Designing an antibody Fv against a plasmid stabilization system protein

The target was a plasmid stabilization system protein from Gemmataceae, or possibly one domain of it: MNSPLQFHPATREEIREAYRWYEQQLTGLGQQFLDDCQNLFALIAESPLRFAFAEDDIREATLKRFPYTVYYRIVADHVRVLAIYHNARGNEPWRLRE

The starting Fv, with its heavy (H:) and light (L:) chains each numbered sequentially, was: VH: QVQLVQSGAEVKKPGSSVKVSCKASGGTSSVRLISWVRQAPGQGLEWMGWIIPSEGNTNYAQKFQGRVIITADESSNTAYMELNSLKSEDTAVYYCAKINRKRRRRGSSGLEAHLDIWGQGTMVTVSS VL: DIVLTQTPLSLPVSLGDQASISCRSSQSLQDEYGDSDLHWYLQKPGQSPKLLIYKVSERASGVPDRFSGSGSGTDFTLKISRVEAEDLGVYFCSQDNGQTPITFGAGTKLELK

Predicted complex (target, then binder):
């Protein structure tokens, strides 16, 4: 049984920025990034407890093919995706997101 | 600043149960993990268990397994600790405390954690 | 469970003295990066415990710099360079990595001679 995902508003721009950057590197690479995201979102929805904690009750799951990590928490009967964030970035605003 | 406010002192008979509350207030909604620790008169600190309120996950110390039930109500920002089958040895001050934990760095297998905010304590006295 | 042994259990001092409290762990607390999950709490008379130092040597917010922590592996030390009246109370070491059972030392009572 899959848990529904709800996305923090900031995640849309995070995905869009990554998509645009990869498309500038090579046409089609942005779509591969989106596909990797969708595959990971499906895994999180299917098994939200499988991934390790990053901080407090925030869990982390890293994309298979790209150096990005999805941060989420479980709230009642759904998953709240807080961020999709590049692994090398030092500023981690997802720590303050609800 | 977040504060943890506990329910008042209780006097109980052996064999009964007690349920102590711990309400988070006065700050942002940053209390994501709650630990329960007790201290018998003149004694040291003894960890009982912790809860992740959003997930309902609990972890109990082996000594209390089967006797302690830790729950949370996220709508009221309140955690509860219930201790059953009370004995005179359970006479103690019961504290709730906020756990902070985070991964040290990406790729780390371990977390760093500590108890940074403590409630005022609830005295539970078990006597005939 | 990891056993923490504090020495001394009672430490009488005069105000202005340097104080030193030891905590020894039954097994290494060191992680793969060389960091140890050992913390210190102070419980003043009639109060709940308060975080003093975390991760061996990191002072909690508002803790004066006369408090310092050191050590690694199994041996840890808390030092107070100049004891003040507000420092009196019971000091507990604790190991806590956010995943395994939390344990505490038996405490060291810092008290006036």
């Amino acid at each position: 049984m899959n848990s529904p995902l709800q996305f923090h508003p900031a995640t849309r721009e995070e995905i869009r920025e990554a998509y645009r950057w990869y498309e500038q590197q090579l046409t089609g690479l942005g779509q591969q990034f989106l596909d990797d995201c969708q595959n990971l979102f499906a895994l999180i929805a299917e098994s939200p407890l499988r991934f390790a904690f990053a901080e407090d009750d925030i869990r982390e799951a890293t994309l298979k093919r790209f150096p990005y990590t999805v941060y989420y928490r479980i709230v009642a009967d759904h998953v709240r995706v807080l961020a999709i964030y590049h692994n090398a970035r030092g500023n981690e605003p997802w720590r303050l997101r609800e | 600043q977040v504060q943890l406010v506990q329910s008042g002192a209780e006097v109980k008979k052996p064999g009964s149960s007690v349920k102590v509350s711990c309400k988070a207030s006065g700050g942002t909604s940053s209390v994501r993990l709650i630990s329960w620790v007790r201290q018998a008169p003149g004694q040291g600190l003894e960890w009982m268990g912790w809860i992740i309120p959003s997930e309902g996950n609990t972890n109990y110390a082996q000594k209390f397994q089967g006797r302690v039930i830790i729950t949370a109500d996220e709508s009221s920002n309140t955690a509860y600790m219930e201790l059953n089958s009370l004995k005179s040895e359970d006479t103690a001050v019961y504290y709730c405390a906020k756990i902070n934990r985070k991964r040290r760095r990406r790729g780390s297998s371990g977390l760093e954690a500590h108890l940074d905010i403590w409630g005022q304590g609830t005295m539970v006295t078990v006597s005939s | 469970d990891i056993v923490l042994t504090q020495t001394p259990l009672s430490l009488p001092v005069s105000l202005g003295d340097q104080a030193s409290i030891s905590c020894r762990s039954s097994q290494s607390l060191q992680d793969e990066y060389g960091d140890s999950d050992l913390h210190w709490y102070l419980q003043k008379p009639g109060q709940s415990p308060k975080l003093l130092i975390y991760k061996v040597s990191e002072r909690a917010s508002g803790v004066p710099d006369r408090f310092s922590g050191s050590g690694s592996g199994t041996d840890f030390t808390l030092k107070i360079s100049r004891v003040e009246a507000e420092d009196l109370g019971v000091y507990f070491c604790s190991q806590d990595n956010g995943q395994t059972p939390i344990t505490f030392g038996a405490g060291t009572k810092l008290e006036l001679k």

All structures and effects described here were computed, not measured.

(1) The first variant was H:L33R/H:E55W. H:L33 in CDR-H1 lay against target D56 (target residues carry no prefix), while H:E55 in CDR-H2 touched F53 and I74 and formed a salt bridge with R59. The pair was predicted to be severely damaging, so the starting design remained the current lead. No reliable binding pose emerged. Losing the salt bridge or adding bulk at either site could have been responsible.

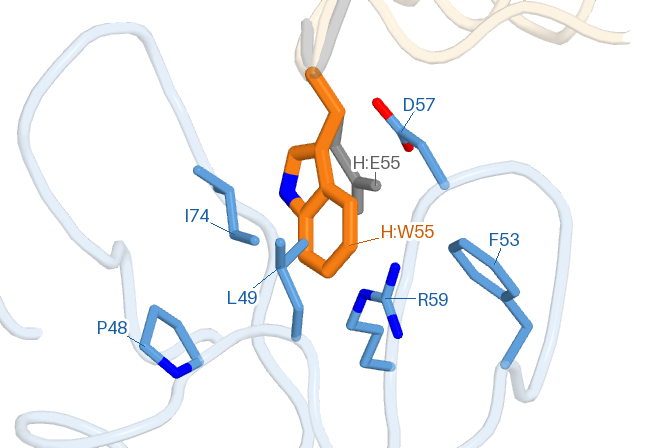
H:E55W near F53, R59 and I74, overlaid on the earlier pose, with the old side chain gray, the new one orange and the target blue. Each close-up shows one of several predicted models, with close polar atoms joined by dashes; the discussion ignores those that don't recur across predictions.

(2) H:L33K/H:L111M changed the leucine beside D56 and a CDR-H3 leucine that grazed F53. The calculation strongly disfavored it and could not settle on a pose. Although lysine complements aspartate in charge, a long charged side chain may have fitted poorly here; the methionine's share was unknown.

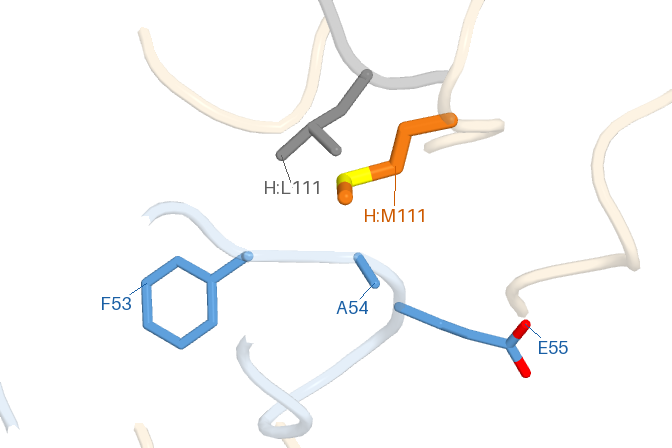
H:L111M near F53, A54 and E55, overlaid on the earlier pose.

(3) H:R103S replaced a CDR-H3 arginine that touched A54, bonded with it backbone to backbone, and formed a salt bridge with E60 on a target strand. The modelled interaction got weaker. Serine made no lasting contact, the pose shifted, and H:R101 lost its hydrogen bonds to D56, despite new contacts with F53 and D57 elsewhere. The arginine's reach and charge probably held the loop in place.

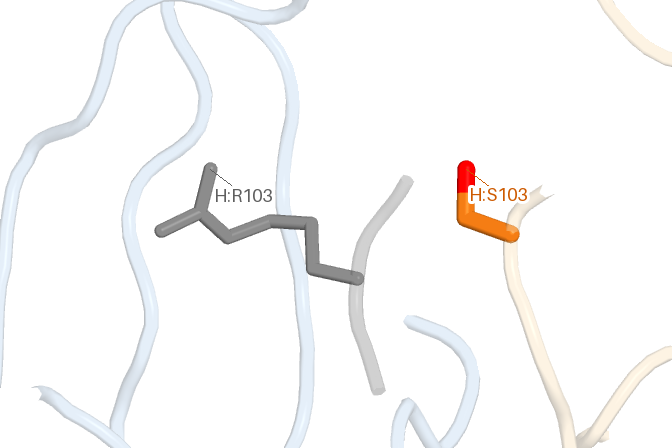
H:R103S, with the old binder overlaid on the new pose.

(4) H:K102I/H:R103Y altered the same arginine and the adjacent lysine, which rested on target E55 near the like-charged R95. This variant was expected to be a much weaker binder, and its placement was uncertain. Removing both positive charges beside E55 and E60 likely outweighed any relief of repulsion from R95.

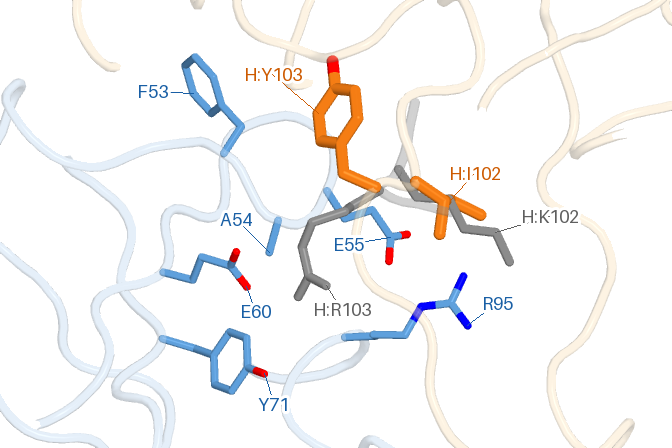
H:K102I/H:R103Y near E55, E60 and R95.

(5) In H:R32H/H:I99R, the CDR-H1 arginine had lain against D56, D57 and R73 and paired with E98, while the CDR-H3 isoleucine had only brushed D56. The swaps were computed to be highly unfavorable and gave no dependable pose. Histidine, shorter and mostly neutral, may have served that acidic cluster poorly, though the new arginine could also have interfered.

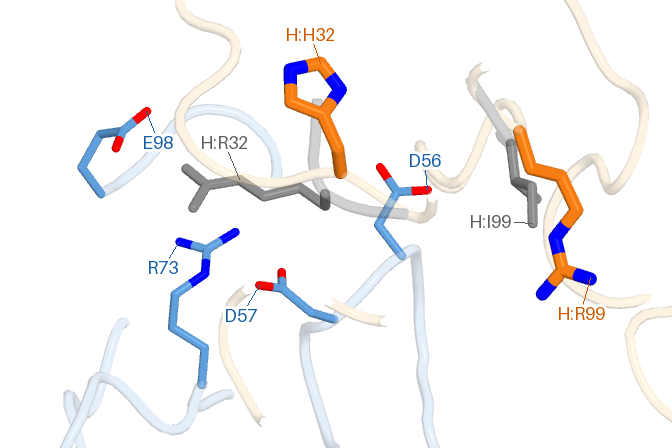
H:R32H/H:I99R near D56, D57, R73 and E98, overlaid on the earlier pose.

(6) H:S29I/H:R101I replaced a CDR-H1 serine that hydrogen-bonded to E98 and a CDR-H3 arginine that touched F53 and bonded to D56 through both backbone and side chain. The modelled interaction got far weaker, with no trustworthy pose. Isoleucine cannot form side-chain hydrogen bonds, a plausible cost at either position.

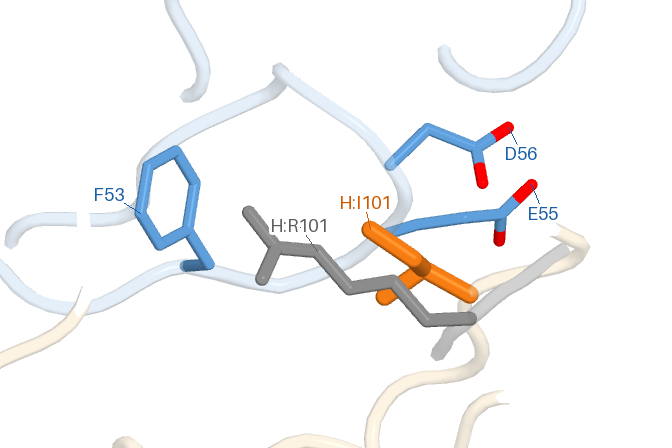
H:R101I near F53 and D56, overlaid on the earlier pose.

(7) H:R32I/H:L33N changed the neighboring CDR-H1 residues that both met D56. Heavy damage was predicted, and the Fv could not be placed with confidence. The swaps removed a charge facing acidic residues and made a nonpolar contact polar; either might have mattered.

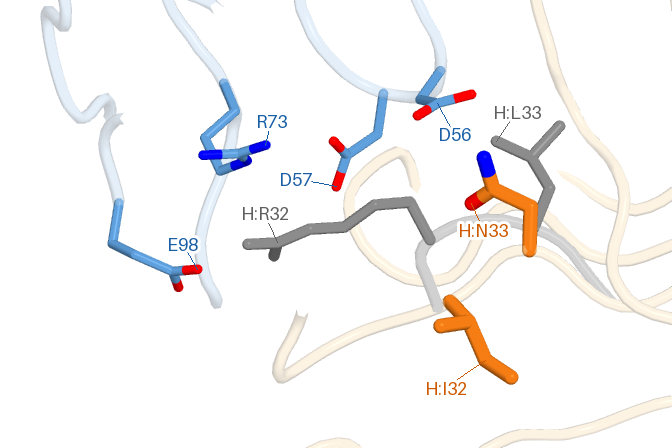
H:R32I/H:L33N near D56, D57 and E98, overlaid on the earlier pose.

(8) H:R32Y/H:S54H paired another swap of that arginine with one at a CDR-H2 serine, which hydrogen-bonded to D57 and the I74 backbone. The variant was disfavored by the calculation, and its pose was unresolved. Tyrosine lacked the positive charge, and histidine may have been too large for the serine's niche.

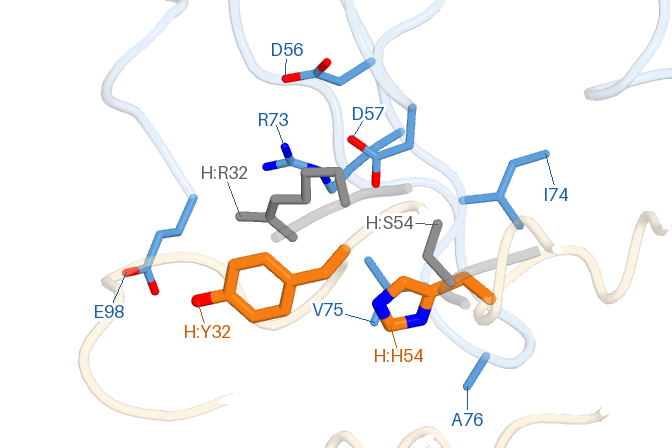
H:R32Y/H:S54H near D56, D57, R73 and I74.

(9) L:E58N removed a charge from a CDR-L2 position with no persistent target contact. It was predicted to be tolerated, without gain, and the current lead stayed. Asparagine also stood clear of the target, which probably explained the indifference.

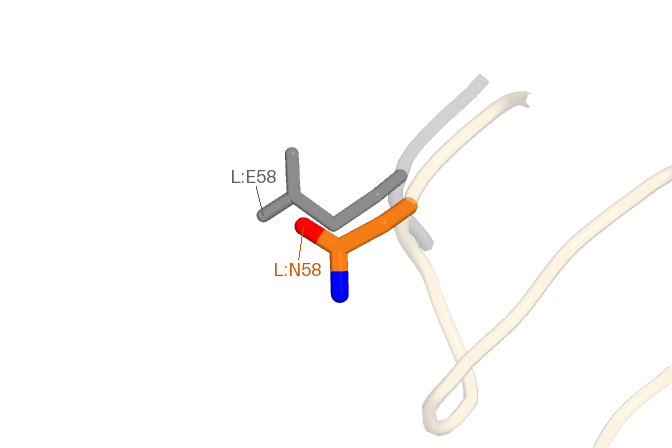
L:E58N, with no target residue close enough to draw.

(10) H:I99M/L:P101R changed the isoleucine at the edge of D56 and a CDR-L3 proline away from the target. The pair was computed to be favorable and became the current lead. Methionine still only grazed D56, the arginine found no steady partner, and H:R106 stopped resting against N87. These contacts did not explain the gain, and neither swap could be credited alone.

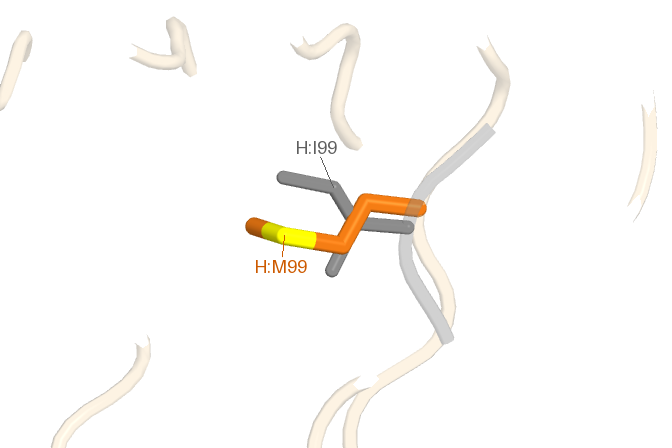
H:I99M, with no target residue close enough to draw.

(11) H:L33V shortened the leucine lying against D56. This variant was expected to be a stronger binder and took over as the current lead. Valine kept the same contact, suggesting that a smaller, still nonpolar side chain fitted more comfortably beside the target loop.

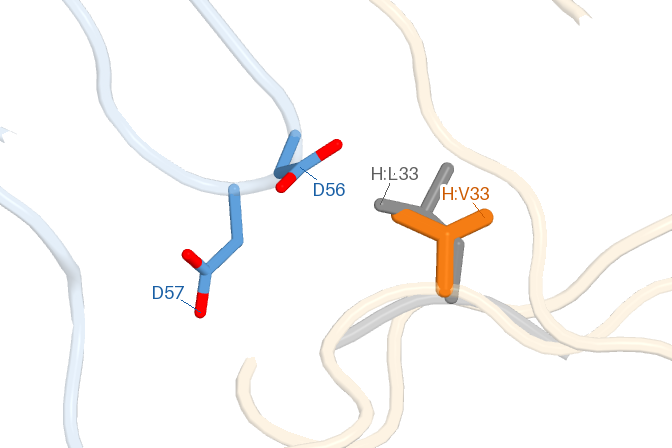
H:L33V beside D56 and D57.

(12) H:R101I/L:N97D altered the arginine that now lay against both F53 and D56, along with a CDR-L3 asparagine outside the interface. The modelled interaction got weaker. Isoleucine preserved the backbone's bonds to D56 but lost the packing and the side-chain hydrogen bond, the likely cause, while the aspartate stayed out of contact. H:R106 gained a bond to T69 but lost its salt bridge with E92, and H:K102 left target E55.

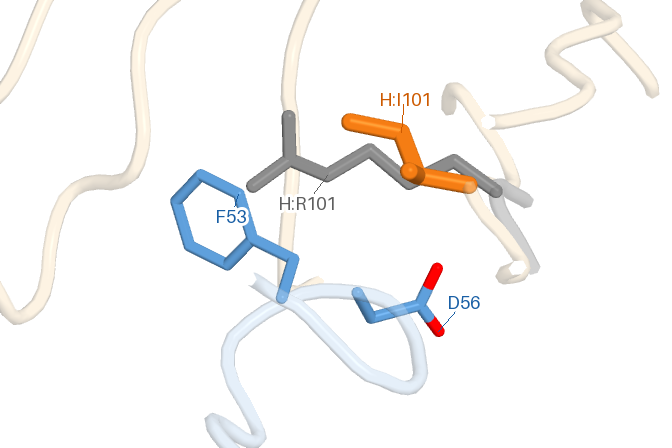
H:R101I beside F53 and D56.

(13) H:V33I/H:R103H changed the valine on D56 and the arginine that paired with E60 and bonded to the F53 and A54 backbone. The calculation disfavored the combination. Isoleucine still touched D56. Histidine held on to A54 but lost the F53 bond and offered E60 only a hydrogen bond. The missing salt bridge was a likely cost, as was the renewed bulk at H:33.

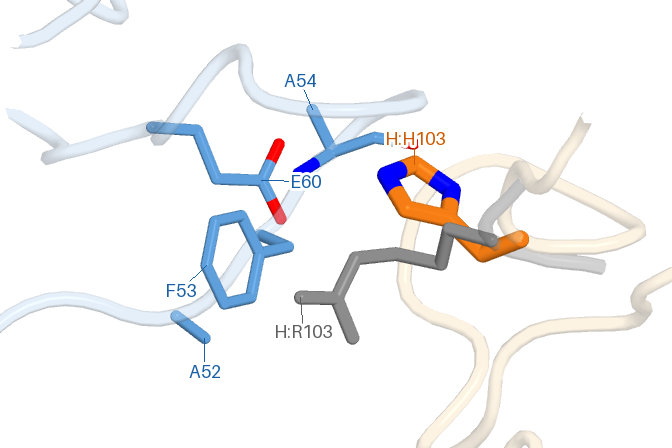
H:R103H near F53, A54 and E60.

(14) H:K102W/H:R103I replaced the basic residues facing target E55 and E60. A far weaker binder was expected, and no convincing pose was found. As in variant 4, uncharged, largely hydrophobic side chains seemed ill suited to this acidic surface.

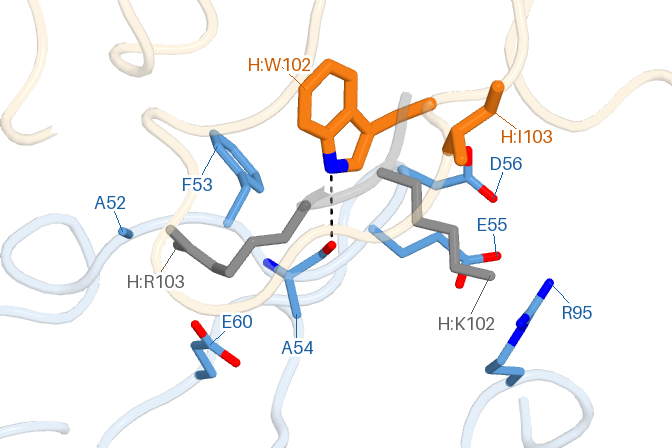
H:K102W/H:R103I near E55, E60 and R95.

(15) H:R101I, on its own, removed the arginine resting on F53 and D56. It was predicted to be very damaging. The backbone's bonds to D56 survived and H:R103 settled against E60, but the arginine's packing and side-chain hydrogen bond were gone, implying that the side chain itself mattered. The contacts did not show why the loss had been milder alongside L:N97D.

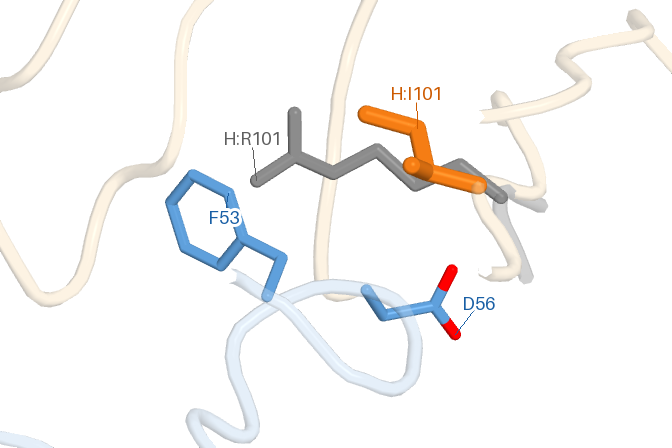
H:R101I beside F53 and D56.

(16) H:N100F/H:G110L changed two CDR-H3 residues, an asparagine in slight contact with D56 and a glycine with no regular partner. The calculation favored this variant, making it the current lead. Phenylalanine lay against target E55, while leucine made no stable contact. H:K102 took over the E92 salt bridge from H:R106, and H:R103 pressed against E60. The ring may have added useful packing, though leucine could also have reshaped the loop.

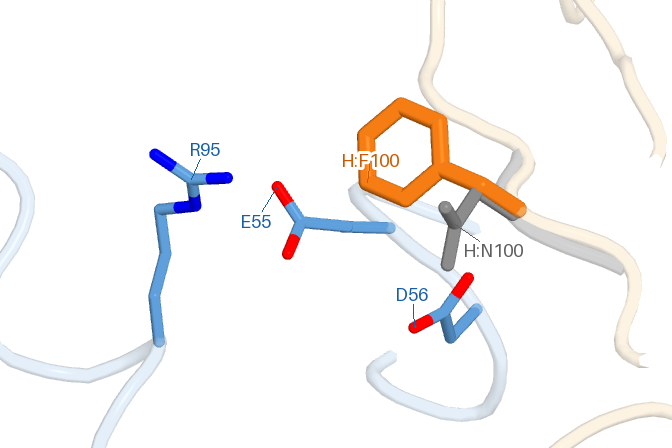
H:N100F near E55, D56 and R95.

(17) H:R101H/H:S108V replaced the arginine on F53 and D56 and a CDR-H3 serine that skimmed F53. The result was computed to be strongly unfavorable, with no well-defined pose. Histidine probably lacked the arginine's reach, although the valine's effect was not isolated.

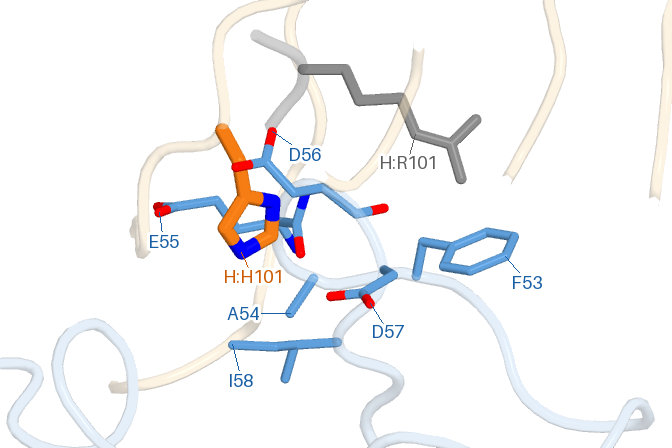
H:R101H near F53 and D56, overlaid on the earlier pose.

Variant 16 was the best design overall. It carried H:L33V/H:I99M/H:N100F/H:G110L/L:P101R, had a confidently modelled interface, and was expected to be a much stronger binder than the starting Fv. Its sequence was: VH: QVQLVQSGAEVKKPGSSVKVSCKASGGTSSVRVISWVRQAPGQGLEWMGWIIPSEGNTNYAQKFQGRVIITADESSNTAYMELNSLKSEDTAVYYCAKMFRKRRRRGSSLLEAHLDIWGQGTMVTVSS VL: DIVLTQTPLSLPVSLGDQASISCRSSQSLQDEYGDSDLHWYLQKPGQSPKLLIYKVSERASGVPDRFSGSGSGTDFTLKISRVEAEDLGVYFCSQDNGQTRITFGAGTKLELK

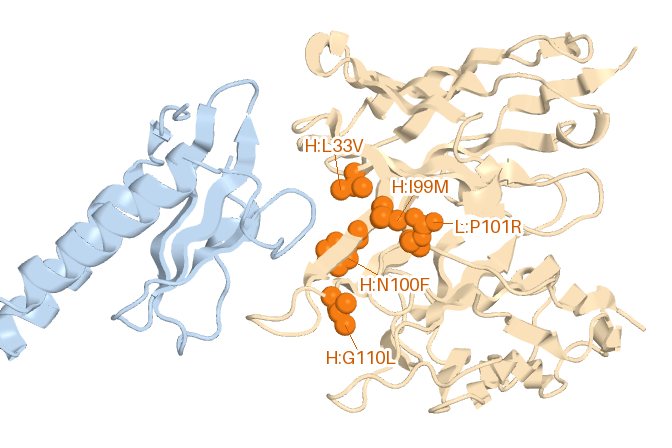
The final complex, with the target pale blue, the binder pale orange and the changed side chains as orange spheres.

Against this target, the predictions favored a heavy chain gripping the F53–D57 loop and nearby acidic residues with long, positive side chains. The clearest cases were arginine at H:101, on F53 and D56, and at H:103, bridging to E60. H:R32 and H:K102 finally paired with D57 and E92, though they were only tested in double swaps.

A compact nonpolar valine was preferred at H:33. H:M99 and H:F100 were compatible with gains but shared the credit with their companion swaps. H:S54 supplied a small hydrogen-bonding group, H:E55 an acid opposite R59, and H:R106 a contact with N87, while H:I52 and H:L111 covered F53.

The calculations argued against replacing the key basic residues with shorter or hydrophobic ones. They also suggested that acidity alone was no reason to add positive charge, since every variant that placed it at H:33 or H:99 was strongly disfavored, albeit always with a second swap.